Replacements in a minibinder against an MGH1-like glycoside hydrolase domain

The target is a mannosylglycerate hydrolase MGH1-like glycoside hydrolase domain-containing protein from Rhodobacterales, and the sequence used may cover just one domain. The site runs along its N-terminal helices and onto neighboring helices and loops. The binder has 63 residues and presents two helices joined by a loop. All structures and outcomes here are computed, and none has been confirmed by experiment.

Target sequence: MAGFALKRLLDSAPDLRAKARPLLAQITAWHRWFHATRDPQGTGLVAIIHPWESGRDNSVDWDRPFERVPTEGITPYTRRDAQHADPARRPTKEQYGRYIWLVERFRDLGWQTEKLHDASPFQVIDPGFNAIPIRSCLDLADLADALVEPELAQESRNMAERGLAALSSLWSEGRGQYLCLDRVTGEVVGG

Starting binder: QKQKKLEKLLELFIKIMNEFKKKFKKYFWDNSTKYDDLEEVKDFFSLHGKFYRKLRKIIAKIS

Modelled complex:
Amino acid sequence: MAGFALKRLLDSAPDLRAKARPLLAQITAWHRWFHATRDPQGTGLVAIIHPWESGRDNSVDWDRPFERVPTEGITPYTRRDAQHADPARRPTKEQYGRYIWLVERFRDLGWQTEKLHDASPFQVIDPGFNAIPIRSCLDLADLADALVEPELAQESRNMAERGLAALSSLWSEGRGQYLCLDRVTGEVVGG
Amino acid sequence: QKQKKLEKLLELFIKIMNEFKKKFKKYFWDNSTKYDDLEEVKDFFSLHGKFYRKLRKIIAKIS
Repeated sequence: MAGFALKRLLDSAPDLRAKARPLLAQITAWHRWFHATRDPQGTGLVAIIHPWESGRDNSVDWDRPFERVPTEGITPYTRRDAQHADPARRPTKEQYGRYIWLVERFRDLGWQTEKLHDASPFQVIDPGFNAIPIRSCLDLADLADALVEPELAQESRNMAERGLAALSSLWSEGRGQYLCLDRVTGEVVGG
Repeated sequence: QKQKKLEKLLELFIKIMNEFKKKFKKYFWDNSTKYDDLEEVKDFFSLHGKFYRKLRKIIAKIS
């Protein structure tokens, strides 16, 4: 998204490209982090490891991957001494329980960002979620070329090309659409 | 007039990027951070989505 938004802005205002130059390294660092922590095996596609991360936390596409996330052995939201925190934010009881289970799992790991992906029983490859960073990398590469940053351009282009190549494997000929992939089981989900 | 609007949008973009970098450093680069509050946990996971929504507002204002 960041590369896309910046390119849209600078295509409309090319005279501002020099002022925006420092943002290229910052956006590249964010793309790099995203792949390092959500695609640790270097497949080219990033995983959602908690439904809150998706922007679609109520999607039915998560139902099957979510089934293996336990609902037991959790500390309810009310166990915090901040028992006055927003209790009105309760989706279904089972959905909420699985959300909290993931939170407690990550908390037990001390929130070490490099450990969270492999520790999550919920790891879903979403083609729409991946399209955003892929487009951002393509647009950033074009901006980096225009600003004579060839190393950033090549790095961003490499990330985008790996993602595009891997994204093609999510296409379902029978459904005529891209489908989600459960990274834990290797099974196609959603649709 | 159009050029001045685009300059303001770039300044807003830079401000949003700096805010994101500060939160990003807090949540993703500083491994000593503890997330005991559920609202902090939601903010941690929602950071990408909140950031994307702010950027979509900038895109919508480009004309």

Each variant is compared with the parent sequence, the best design up to that point. Replacements always refer to the binder.

E7D leaves computed binding about the same. The shorter acid in the first helix still touches target Leu16 and adds a salt bridge to Lys19, with no evident benefit. The parent sequence is kept.

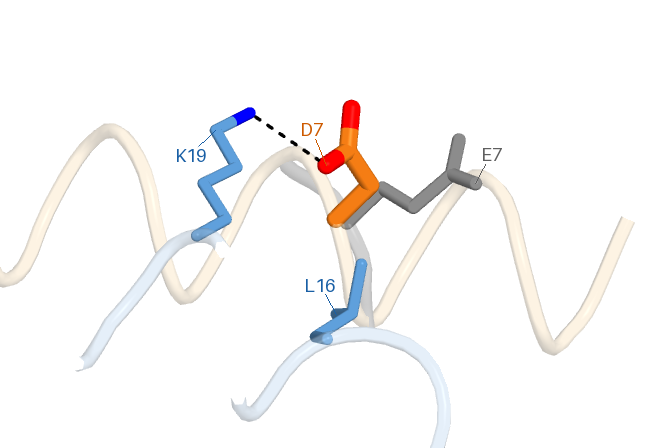
E7D near target Leu16 and Lys19, with the old side chain gray, the new one orange and target residues blue. These views use one predicted model apiece and draw its polar contacts as dashes; the discussion ignores those that don't recur across predictions.

L6Y scores above the starting design and is carried forward. Tyrosine meets the same target residues as leucine: Leu9, Ser12 and Ala13. Its broad ring may cover this shallow patch more fully, although the unchanged partners leave the cause open. Binder Glu11 loses its salt bridge to target Lys19.

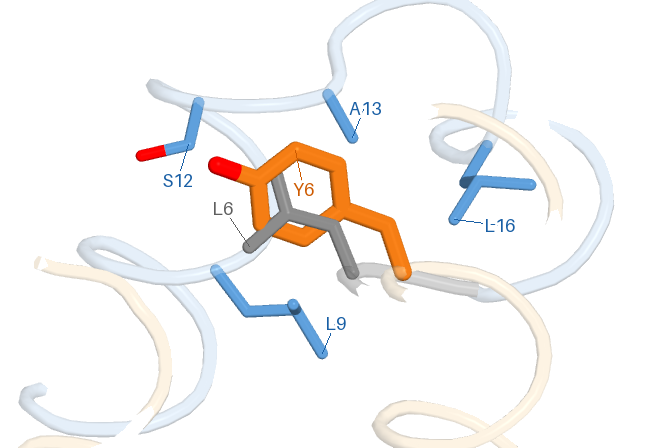
L6Y with target Leu9, Ser12, Ala13 and Leu16.

With L10E/Y35L/V41Y, computed binding goes down sharply, and the binder can no longer be placed reliably. In the parent sequence, Leu10 lies against target Leu9, Leu16 and Ala20, where a charge would probably be costly. Losing the loop's ring, or crowding target Val103 and Trp111 with tyrosine at binder position 41, could also contribute.

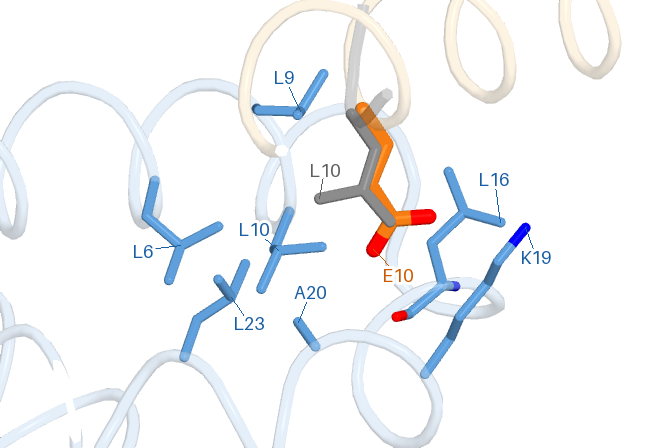
L10E among target Leu6, Leu9, Leu10, Leu16, Lys19, Ala20 and Leu23.

L38M/G49K/Y52D raises computed binding and becomes the parent sequence. In the second helix, Met38 keeps target Trp52 and Ile100 but leaves Tyr96 and Val103. Binder Lys49 reaches target Gly55, where glycine had no stable contact, and binder Asp52 stays against target Met1. The gain cannot be assigned to one replacement.

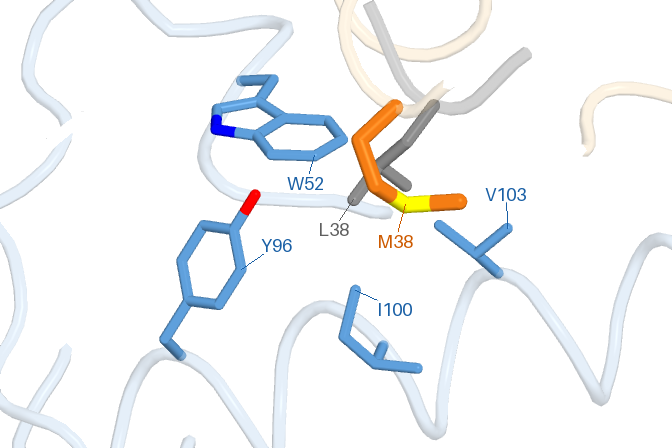
L38M beside target Trp52, Tyr96, Ile100 and Val103.

K21Q/K42E/L55E scores below the parent sequence. Binder Lys42 had formed a salt bridge with target Asp57, and glutamate now puts like charges together. Binder Glu55 brings a charge to the nonpolar target Met1, Ala2 and Ala5. These costs may outweigh new hydrogen bonds from Gln21 to target Gln26 and from Glu55 to the target Ala2 backbone.

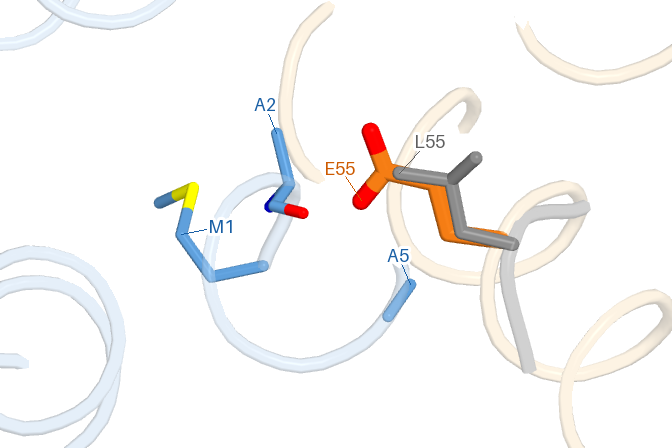
L55E against target Met1, Ala2 and Ala5.

Computed binding also goes down with Q3Y/F13I/K42M. Binder Phe13 had spanned target Ala2, Ala5, Leu6, Leu23 and Ile27, whereas isoleucine reaches only Ala5 and Leu6, probably underfilling this hydrophobic hollow. Binder Met42 gives up the salt bridge to target Asp57, and binder Tyr3 only grazes the target.

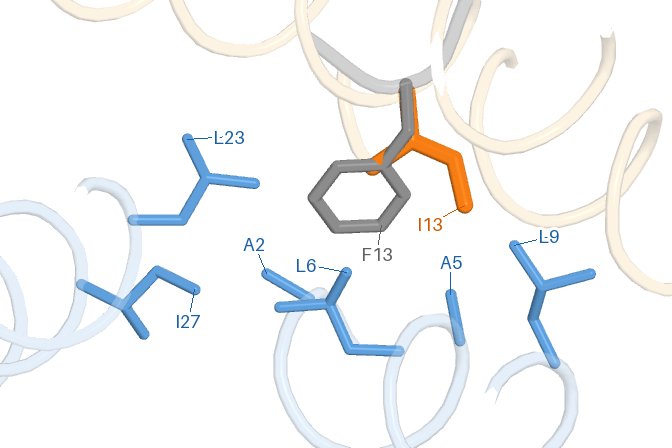
F13I with target Ala2, Ala5, Leu6, Leu9, Leu23 and Ile27.

F24Q/F28Y/I59V scores above the parent sequence and replaces it. Binder Gln24 largely withdraws from target Trp30 and Trp33, Tyr28 preserves the contacts with target Trp33 and Thr113, and Val59 keeps target Phe4 and Ala5 but loses Met1. These contacts do not explain the gain, which comes despite loss of the binder Lys42 salt bridge.

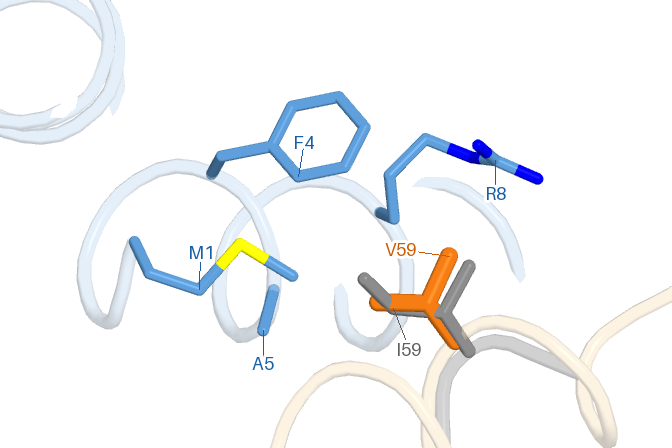
I59V near target Met1, Phe4, Ala5 and Arg8.

Computed binding goes up with Y35F/F44Y/R56L, and all three are retained. Binder positions 35 and 44 remain aromatic and stay against target Trp111. Leucine at binder position 56 may suit target Met1 better than the charged arginine did, and binder Tyr28 gains a backbone hydrogen bond with target Thr113. No single contribution is isolated.

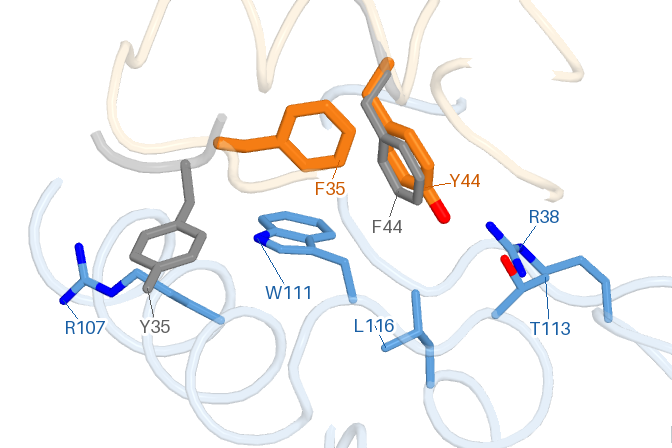
F44Y and Y35F with target Arg38, Arg107, Trp111, Thr113 and Leu116.

F13I/F35M/V59N lowers computed binding. Binder Ile13 only brushes the target helices, again suggesting that this hollow favors phenylalanine. Binder Met35 stays on target Trp111 and makes a backbone hydrogen bond with Arg107, while binder Asn59 trades target Ala5 for a hydrogen bond to Arg8. Neither new bond rescues the variant.

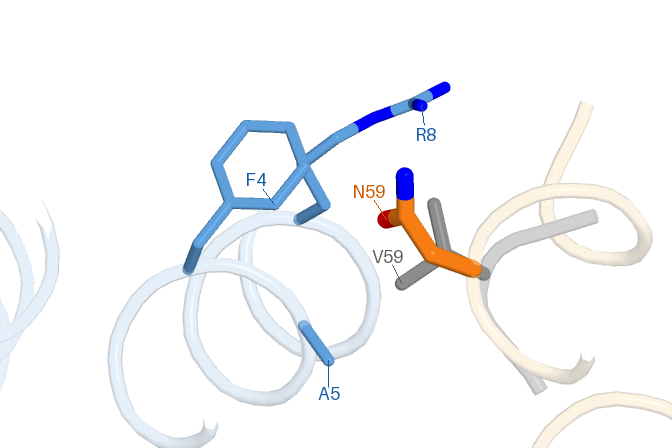
V59N beside target Phe4, Ala5 and Arg8.

Q3K/W29L/L56M scores level with the parent sequence, which stays in place. Binder position 3 loses its faint contacts and position 29 leaves target Trp33, while Met56 adds target Phe4 to Met1. Either these contacts matter little or their effects cancel.

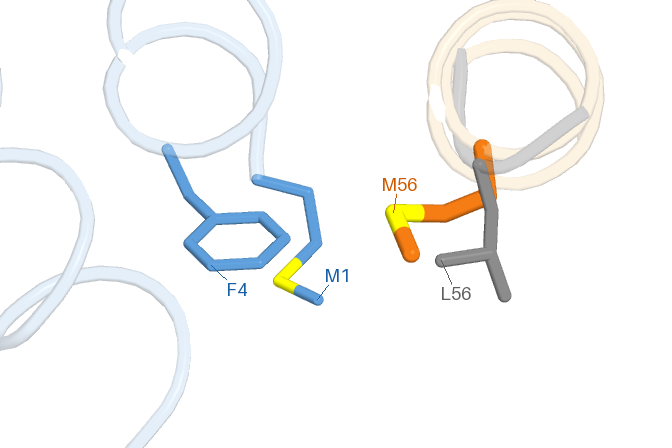
L56M with target Met1 and Phe4.

For M17L/Y28L/F45I, computed binding goes down. Binder Phe45 had filled a pocket of target Ile49, His50, Trp52, Glu53, Phe106 and Trp111, and isoleucine keeps only His50, Trp52 and Trp111. Binder Leu17 loses the contact with target Gln26, and binder Leu28 no longer holds target Trp30 or Trp33. All three lose packing, so the cost may be shared.

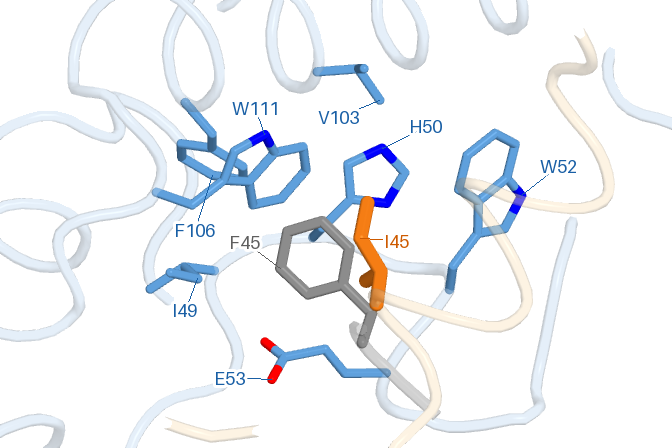
F45I among target Ile49, His50, Trp52, Glu53, Val103, Phe106 and Trp111.

L9M/F20M/F45V likewise scores below the parent sequence. The new methionines keep their predecessors' partners, target Leu9 and Trp30. Binder Val45 loses target Ile49, Glu53 and Phe106, just as isoleucine did, which points to an underfilled pocket as the likely cause.

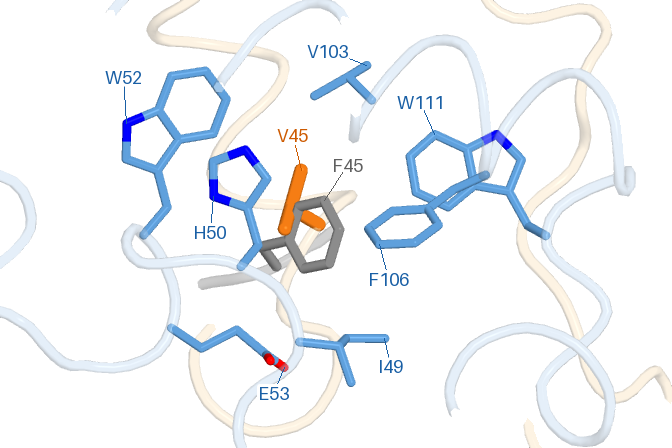
F45V among target Ile49, His50, Trp52, Glu53, Val103, Phe106 and Trp111.

F20A/S46Q/H48N/F51L sends computed binding up and becomes the parent sequence. Binder Ala20 still touches target Trp30, Asn48 hydrogen-bonds to it, and Leu51 packs against it where phenylalanine had no lasting contact. Binder Gln46 reaches the target Trp52 backbone with a hydrogen bond that serine did not make. Smaller side chains may fit more closely around target Trp30, though the four effects are not separated.

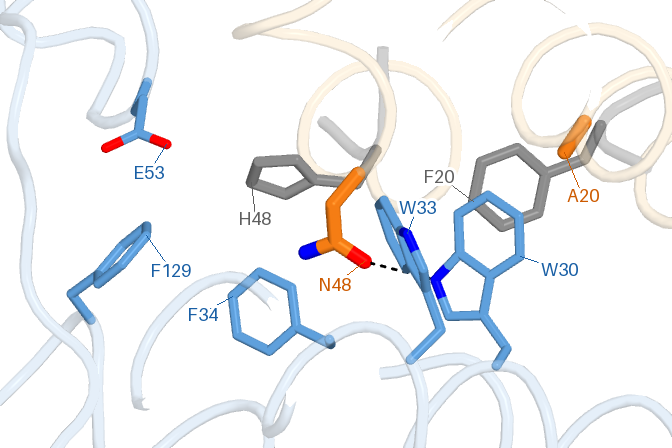
H48N and F20A with target Trp30, Trp33, Phe34, Glu53 and Phe129.

F13W/N18G/F45N scores far below the parent sequence and yields no dependable binding arrangement. Tryptophan may overfill the hollow occupied by binder Phe13, and asparagine is small and polar for the pocket of binder Phe45. Glycine removes the side chain that hydrogen-bonded to target Gln26 and tends to weaken helices.

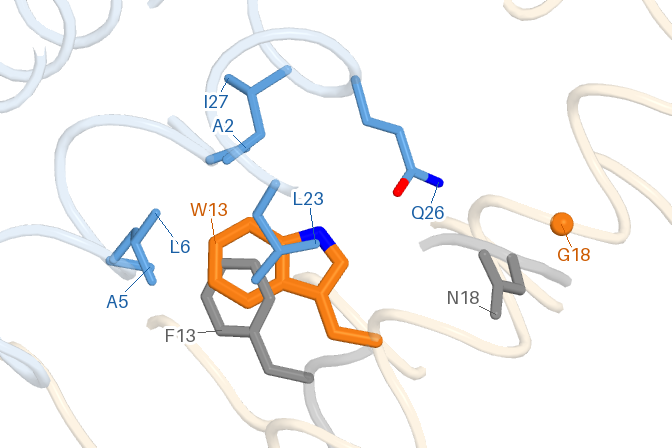
F13W and N18G laid onto the parent's pose, with target Ala2, Ala5, Leu6, Leu23, Gln26 and Ile27.

Computed binding goes down steeply with F35L/L47K/D52E. Binder Lys47 abandons the contacts leucine made with target Trp30 and Trp33. Binder Glu52 touches target Met1 and Ile132 but loses the aspartate's hydrogen bond to the Met1 backbone. Binder Leu35 still meets target Trp111, though without a ring. Any of these could contribute.

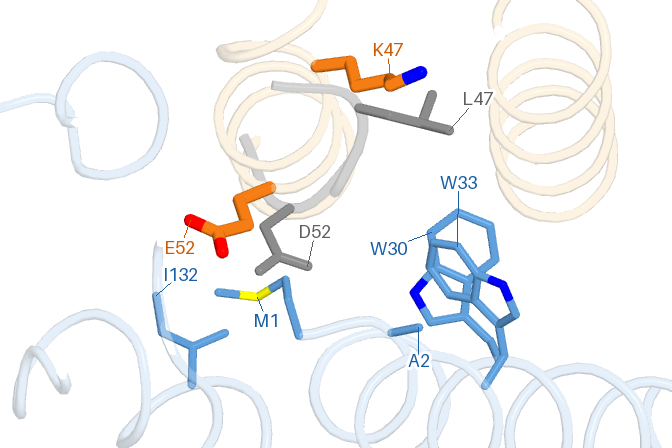
D52E and L47K with target Met1, Ala2, Trp30, Trp33 and Ile132.

M17R/N48Q/L55P causes a large drop in computed binding, leaving the binder's placement uncertain. Arginine introduces charge where methionine lay against target Leu23, and glutamine lengthens the side chain that hydrogen-bonded to target Trp30. Proline probably distorts the second helix where it meets target Ala2.

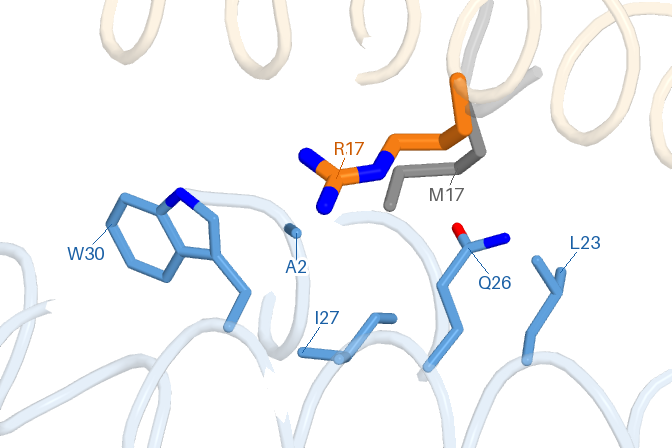
M17R near target Ala2, Leu23, Gln26, Ile27 and Trp30.

E11K/T33P/M38I makes no clear difference to computed binding and is not adopted. Binder Ile38 matches methionine's contacts with target Trp52, Ile100 and Val103, and Pro33 in the binder loop touches target Trp111 instead of Gly110. Binder Lys11 loses the salt bridge to target Lys19, suggesting that this pairing is dispensable.

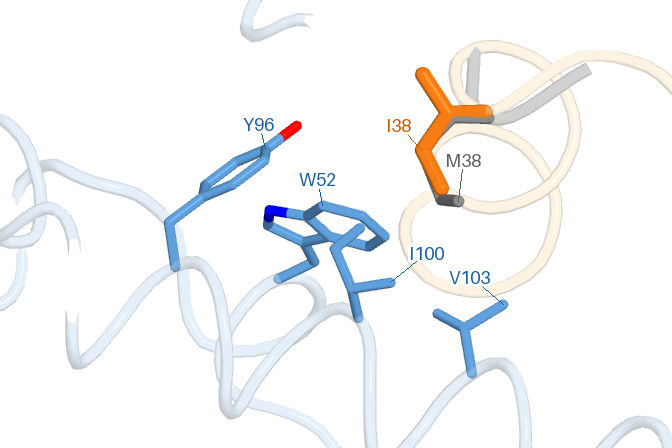
M38I beside target Trp52, Tyr96, Ile100 and Val103.

The best design combines L6Y, L38M/G49K/Y52D, F24Q/F28Y/I59V, Y35F/F44Y/R56L and F20A/S46Q/H48N/F51L. Its computed binding is far above that of the start, and its interface is predicted with confidence.

Final binder: QKQKKYEKLLELFIKIMNEAKKKQKKYYWDNSTKFDDMEEVKDYFQLNKKLDRKLLKIVAKIS

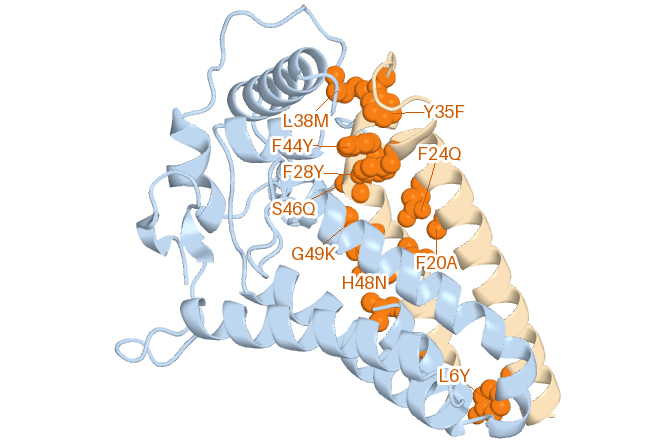
The final complex, with the target pale blue, the binder pale orange and side chains that differ from the start as orange spheres.

The predictions favor phenylalanine at two binder positions: 13, between target Leu6 and Leu23, and 45, in the pocket lined by target Trp52, Phe106 and Trp111. Every variant altering either scores lower, though always with other replacements present. Nonpolar side chains at binder positions 10, 17, 38, 41, 47 and 55 extend this core, with rings at 28, 35 and 44. Tyrosine at binder position 6 is the only gain shown in isolation. Around target Trp30, the favored set is binder Ala20, Asn48 and Leu51, while binder Gln46 and Asp52 supply hydrogen bonds to the target backbone.

The predictions disfavor shrinking the two phenylalanines, placing charge on the nonpolar patches or an acid beside target Asp57, and putting proline or glycine within the binder helices, although these conclusions rest on combined replacements. Salt bridges to target Lys19 appear to add little, and close hydrophobic fit appears to matter more.